# Designing a minibinder against a bacterial cyclase

The target is a bacterial cyclase: MVTLMVFHEVDDVAHWLASPKREELFGPLGIKVRAFRDPQGSNRVGVLVETPDMDTWHAALQTDQALAAMKHDGVRPDTILELTEG

The starting binder is: SSGADRREMRRLRRKIRRLVRRVQRLLRENENSDNPAVRDLVEYYKEGLARLKNAIRQAQTPAALRNILRRARGIYRLLRRRLRGLAEAAQ

Folding the sequences together gives this model.
């Protein structure tokens, strides 16, 4: 299992938090995600990701389902930052 | 000094403009793709690029431009990766 953190901005935090799309996309692949928000109320969010391996993670993100999920959830692609475990 | 800041901002703006043009070229090359997933990806990243261009116009410090440069590099890398993945999935 590999751990990484993803940070990005979203259009609407409550909508993003409530969305089932991350679990629908990642669950079947054995990818576990935990969502985090900014306690000061900005549009920035984070996701702690546990994935079988990085190839599984990258393959999931390159699907039509992932694109549709990101658009539905209001993810701003210009703000995405991925950090791996140090 | 403010002179050093202005020189750094000009340098950063040049780097950012080059990356934006590369992103724009990729978007133009793919906007008429027969693959609807590619067209959707292009539309999605056009929205991201528009937000980045607004940030460029509002930037008043070297720190703001350094953040924009990071974002521009991220957009370019992710867009290329996603375009490649969609092309491979279509085969």
């Amino acid at each position: 299992m590999v751990t990484l953190m993803v940070f990005h901005e979203v259009d609407d935090v409550a909508h993003w938090l409530a969305s089932p799309k991350r679990e629908e996309l990642f669950g079947p692949l054995g990818i576990k995600v935990r969502a985090f928000r900014d306690p000061q109320g900005s549009n920035r969010v984070g996701v702690l990701v546990e994935t079988p391996d990085m190839d599984t993670w990258h393959a999931a993100l390159q699907t039509d389902q992932a694109l549709a999920a990101m658009k539905h959830d209001g993810v701003r692609p210009d703000t995405i930052l991925e950090l791996t475990e140090g | 000094s403010s002179g050093a800041d202005r020189r750094e901002m000009r340098r950063l703006r040049r780097k950012i403009r080059r990356l934006v043009r590369r992103v724009q070229r990729l978007l133009r090359e793919n906007e008429n793709s027969d693959n609807p997933a590619v067209r959707d990806l292009v539309e999605y990243y056009k929205e991201g690029l528009a937000r980045l261009k607004n940030a460029i116009r509002q930037a008043q410090t070297p720190a703001a431009l350094r953040n924009i440069l990071r974002r521009a590099r991220g957009i370019y890398r992710l867009l290329r990766r996603r375009l490649r993945g969609l092309a491979e999935a279509a085969q």

All structures and effects here are computed, with each verdict resting on a predicted interface rather than an experiment.

## Helices 2 and 3 along target residues 61–78

The first mutant changes A to T at position 37, in the binder's helix 2, where alanine only grazes the target's D64 and L67. The modelled interface improves, and the mutant becomes the current lead. T37 rests against D64 and hydrogen bonds to it, so a fuller contact probably explains the gain.

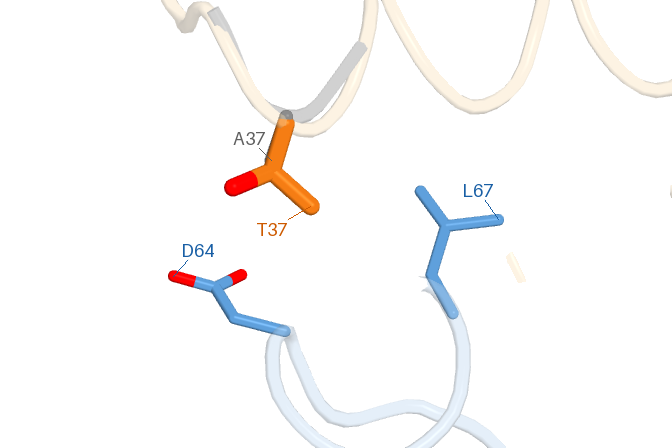
A to T at position 37 beside target D64 and L67, with the old side chain gray, the new one orange and target residues blue. Only one of the repeated predictions is pictured each time, with dashes for its possible hydrogen bonds; the text counts only contacts that most of the models share.

D40, also in helix 2, lies just within reach of the target's L67 and K71. Changing D to E at position 40 makes no real difference in silico, and the lead stays. Glutamate keeps the charge and, despite its length, remains as loosely engaged.

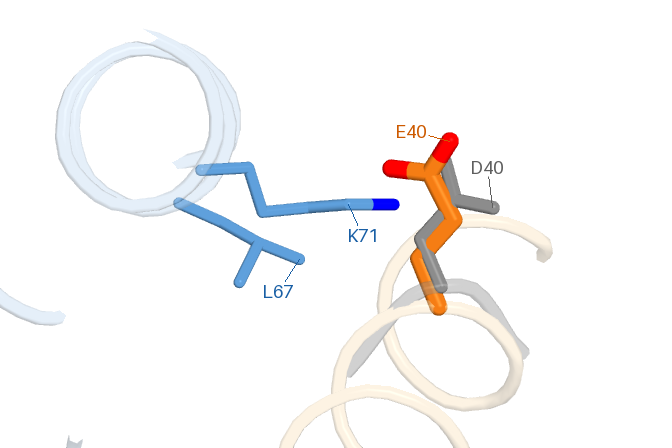
D to E at position 40, with target L67 and K71.

In helix 3, R to F at position 82 replaces an arginine that leans on the target's M70. This is predicted to strengthen binding greatly and is carried forward. F82 settles against target L61, Q62 and L67, a largely nonpolar patch that likely suits an aromatic ring better than a charged group.

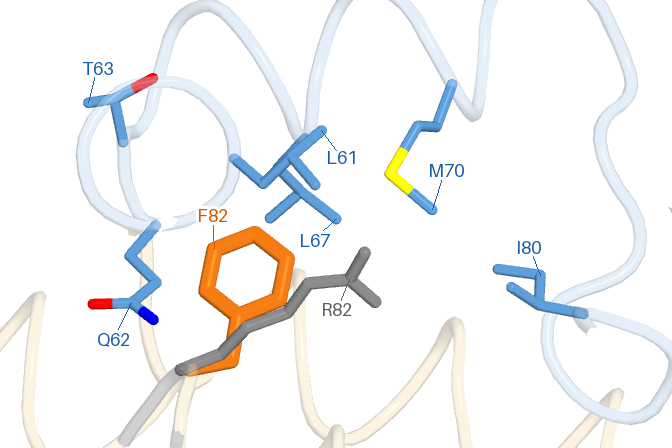
R to F at position 82, with target L61, Q62, T63, L67, M70 and I80.

G to V at position 48 adds a side chain where helix 2 skims the target's P77 and D78. The modelled interface deteriorates sharply, so glycine stays. Valine presses on both residues, while binder Y45 loses target P77 and binder R51 loses target R76. The added bulk probably holds the helix away from this stretch.

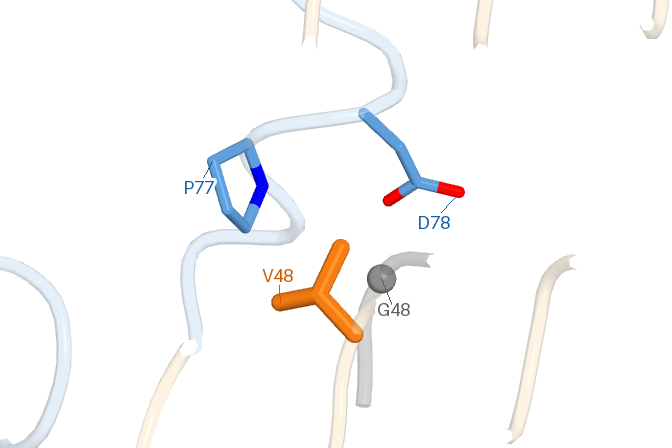
G to V at position 48, with target P77 and D78.

One turn along, L52 has only marginal contact with the target's D78. With L to V at position 52, predicted binding is essentially unchanged, and leucine is kept. Valine is equally peripheral, so the shorter side chain seems to give up little.

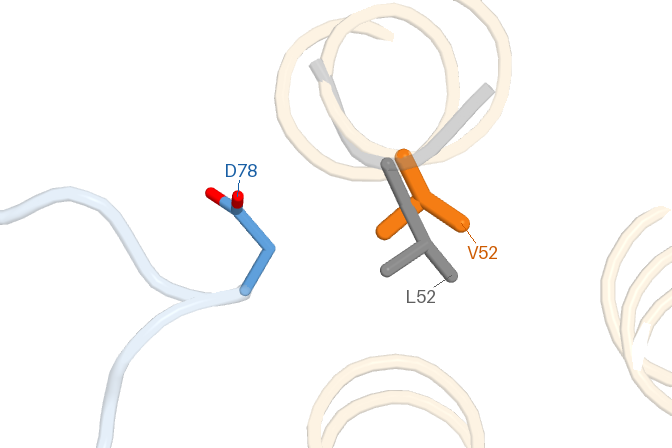
L to V at position 52, with target D78.

## The middle of helix 2 and its neighbors

The next mutant combines Y to T at position 44 with Y to F at position 45. Y44 lies across the target's L67, M70, K71 and P77 and hydrogen bonds to the V75 backbone, while Y45 rests on P77. The pair underperforms in silico and is dropped. F45 still meets P77, but T44 loses the hydrogen bond and scarcely reaches the patch, making it the likelier cause.

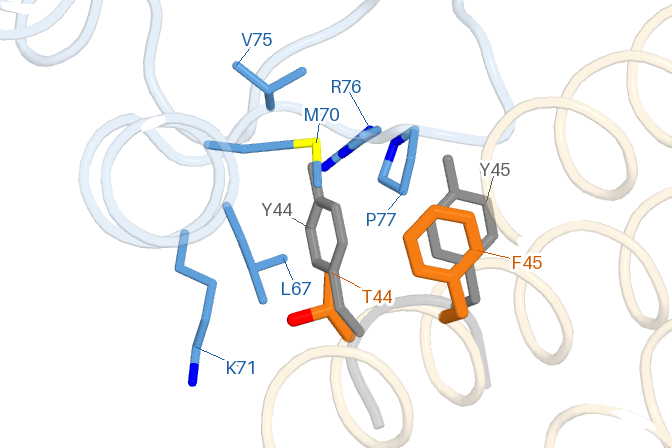
Y to T at position 44 and Y to F at position 45, with target L67, M70, K71, V75, R76 and P77.

T to D at position 37 and Y to G at position 44 together replace the threonine against target D64 and the tyrosine spanning L67 to P77. They are predicted to destabilize the complex severely, and neither is kept. The binder shifts, D37 meets target L67 and A68, and binder R71 loses its salt bridge to target D78. Both the missing ring and the like charges of D37 and D64 could contribute.

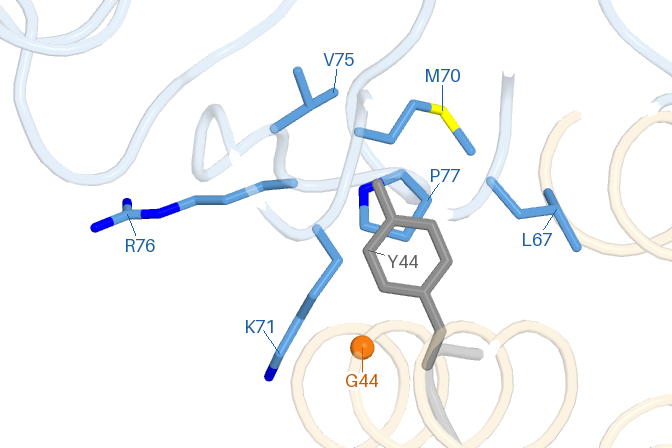
Y to G at position 44, with target L67, M70, K71, V75, R76 and P77.

In helix 3, R to K at position 71 accompanies F to W at position 82. R71 binds the target's D78 through a salt bridge and a backbone hydrogen bond, and F82 sits against L61, Q62 and L67. The mutant performs about like the lead in silico and is not adopted. K71 gives up both polar links, while W82 extends to target A66. A loss and a gain may cancel, or both may be minor.

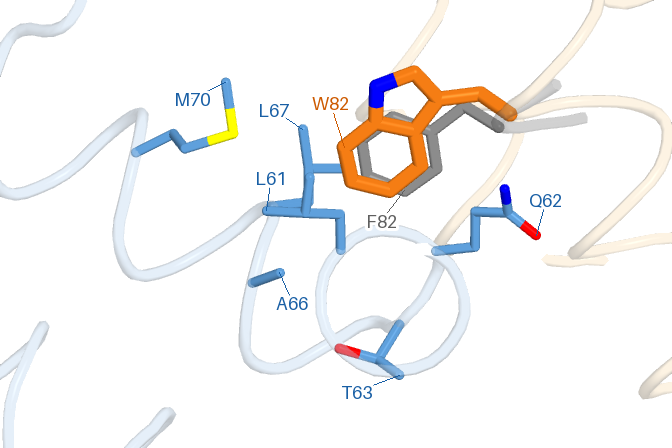
F to W at position 82, with target L61, Q62, T63, A66, L67 and M70.

N to D at position 35 alters a binder loop residue with no lasting target contact, and Y to F at position 45 alters the ring on target P77. This mutant is expected to be a stronger binder and takes over as lead. D35 remains unengaged and F45 stays on P77. Elsewhere, binder D40 forms a salt bridge with target K71 and F82 reaches target A66 and M70, although binder L78 leaves target I80. The same shifts appeared in the earlier F45 mutant, suggesting that F45 drives them, but neither substitution is tested alone.

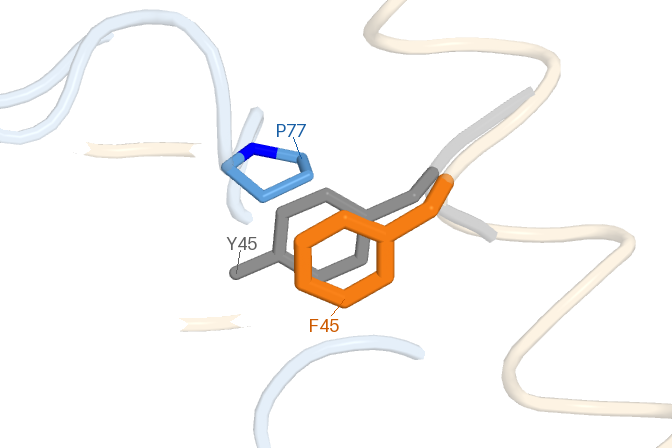
Y to F at position 45, with target P77.

Y to H at position 44 is paired with G to R at position 85. The tyrosine covers the target's L67, M70, K71 and P77, whereas the glycine, in helix 3, only brushes Q62. The mutant underperforms badly in silico and is discarded. It yields no reliable binding arrangement, so contacts cannot explain the result or separate the substitutions.

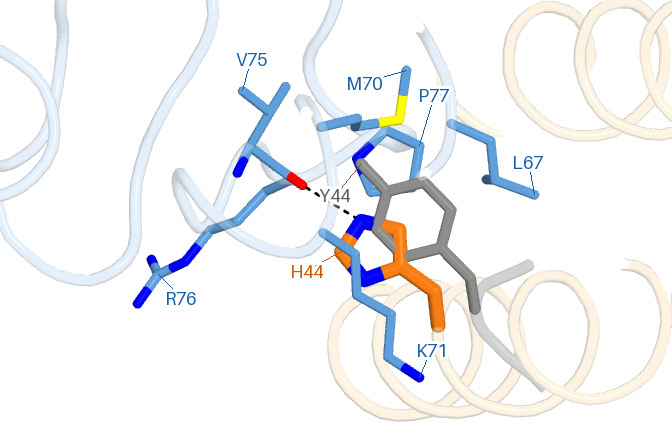
Y to H at position 44, with target L67, M70, K71, V75, R76 and P77.

## Target residues 76–81 and the binder's periphery

R to S at position 51 comes with R to Y at position 70. R51 lies against the target's R76, despite their like charges, and forms a salt bridge with D78. R70 rests on target L81. The combination is predicted to weaken binding, so both arginines stay. Y70 still meets L81, while S51 offers only a hydrogen bond to D78. Losing the reach and charge of R51 is the more plausible cost.

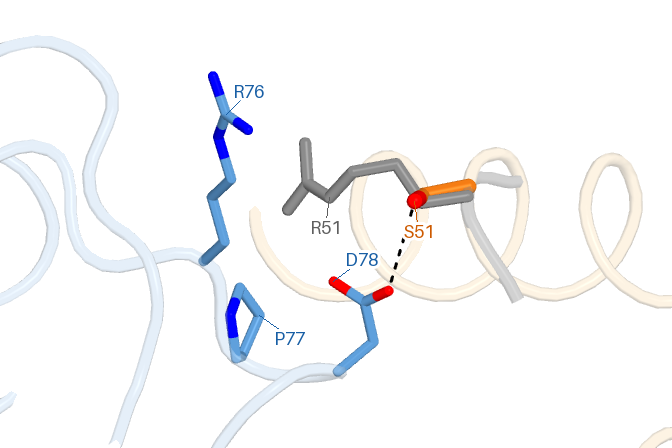
R to S at position 51, with target R76, P77 and D78.

Q to E at position 24 changes a helix 1 residue that makes no sustained contact with the target. The modelled interface holds steady, and the lead is unchanged. E24 is also out of contact, which probably leaves its charge little to act on.

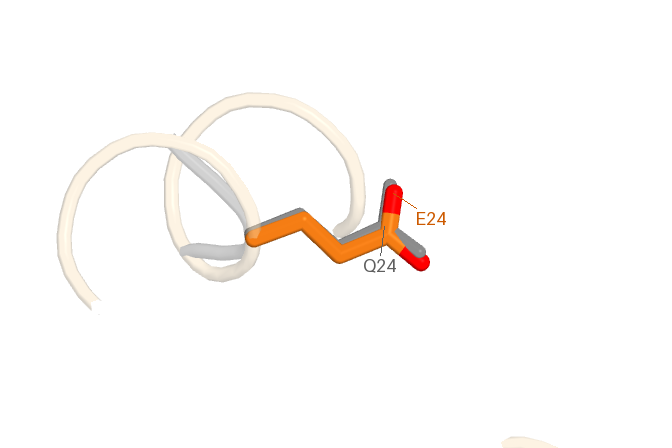
Q to E at position 24, with no target residue close enough to be drawn.

R to L at position 70 replaces the arginine lying on the target's L81. The predicted stability of the complex hardly moves, and R70 remains. Leucine only just reaches L81, suggesting that this contact contributes little.

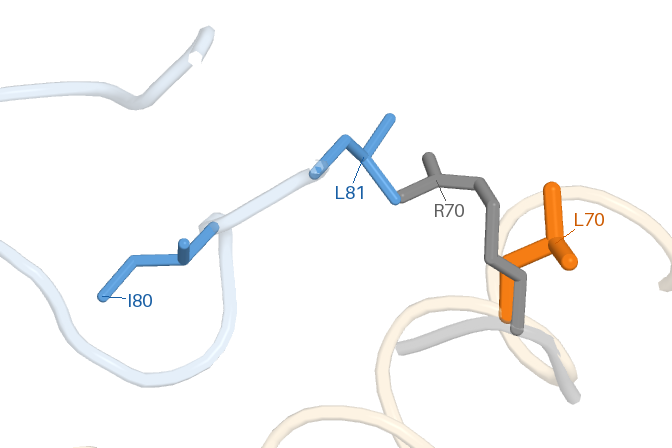
R to L at position 70, with target I80 and L81.

## Around target Q62, D64, K71 and D78

T37 sits against the target's D64. A mutant with T to I at position 37 matches the lead in silico without displacing it. Isoleucine keeps the contact but has no hydroxyl, so the earlier gain over alanine may owe more to filling space than to hydrogen bonding.

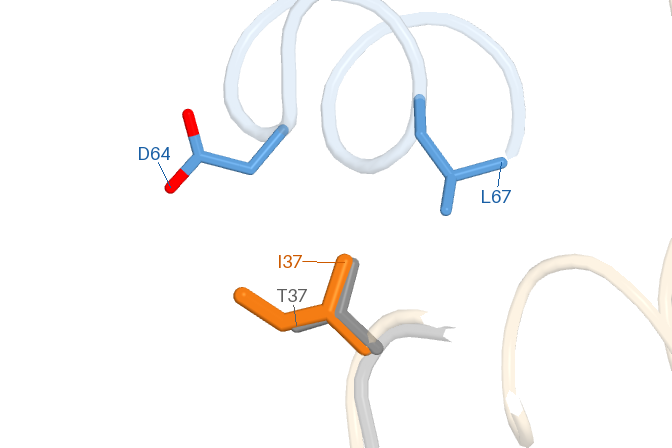
T to I at position 37, with target D64 and L67.

Helix 3 next receives I to L at position 75 and R to S at position 81. I75 contacts the target's D78, and R81 lies against H58 and hydrogen bonds to it. The pair is predicted to stabilize the complex and becomes the current lead. L75 touches target P77 as well as D78, S81 hydrogen bonds to Q62 instead of H58, and binder L52 closes onto D78. A snugger fit may be responsible, though neither substitution can be credited alone.

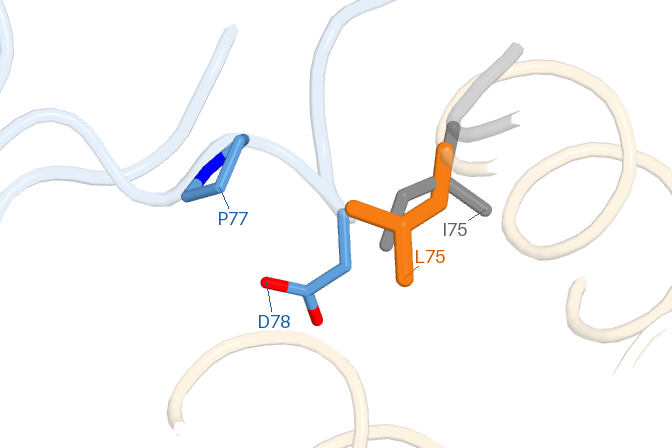
I to L at position 75, with target P77 and D78.

G to S at position 48 and R to T at position 84 change residues that lightly brush the target's D78 and Q62, respectively. The modelled interface deteriorates, and the mutant is set aside. S48 presses on target P77 and D78, while T84 loses touch with the target. Crowding at position 48 would agree with the valine result, but T84 may share the blame.

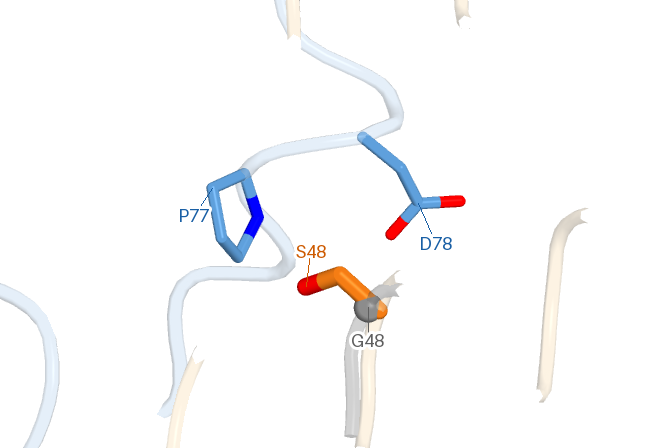
G to S at position 48, with target P77 and D78.

R to K at position 51 is combined with L to R at position 86. R51 contacts the target's R76 and D78, and L86 rests on D64. The mutant is expected to be a much weaker binder and is not kept. K51 trades D78 for a salt bridge with target D11, still near R76, and R86 forms one with D64. Binder L52 also leaves D78, and R71 loses its hydrogen bond to that backbone. The new salt bridges apparently cannot offset a looser hold on D78.

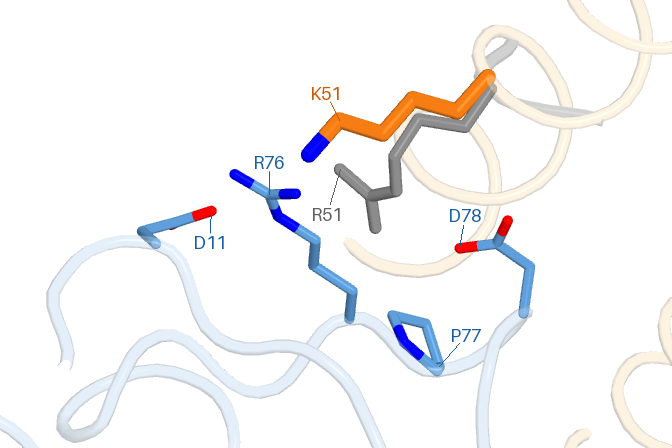
R to K at position 51, with target D11, R76, P77 and D78.

D to A at position 40 removes the acid that pairs with the target's K71. The effect on predicted binding is negligible, and the lead stands. A40 merely grazes target L67 and K71, so the salt bridge appears dispensable.

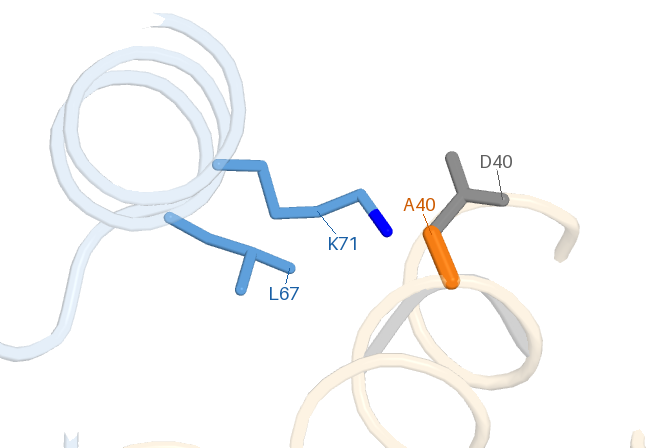
D to A at position 40, with target L67 and K71.

## The overall best design

The best design carries D35, T37, F45, L75, S81 and F82. It has a confidently modelled interface and is predicted to bind far more strongly than the starting binder.

Its sequence is: SSGADRREMRRLRRKIRRLVRRVQRLLRENENSDDPTVRDLVEYFKEGLARLKNAIRQAQTPAALRNILRRARGLYRLLRSFLRGLAEAAQ

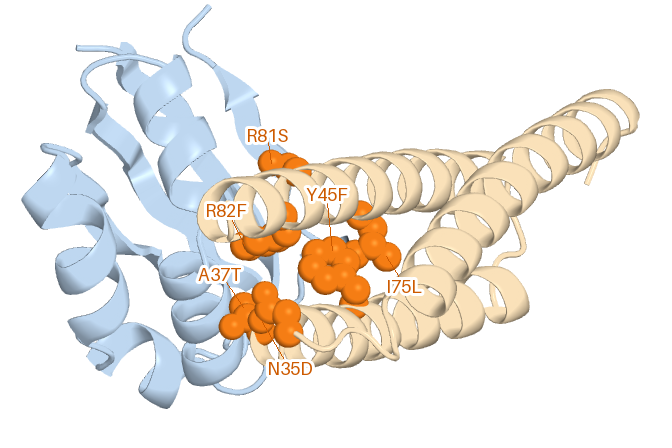
The final complex, with the target pale blue, the binder pale orange and side chains that differ from the start as orange spheres.

## What the target wants from a binder

The predictions favor aromatic cover for the target's L61, L67, M70 and P77. The clearest gain comes from F at binder position 82, where W may also fit. Y44 adds a hydrogen bond to the target's V75 backbone, and every mutant replacing it fares worse, though always with a second substitution. At position 37, T or I suits the contact with target D64.

Around target D78, the models favor glycine at binder position 48 and, less certainly, arginine at 51. R71 also engages D78, but its necessity is unresolved. F45 with D35, and L75 with S81, are supported only as pairs. Positions 24, 40, 52 and 70 tolerate the single substitutions tried.

The predictions argue against bulk at position 48, shrinking Y44, and giving up contacts with target D78 for salt bridges elsewhere.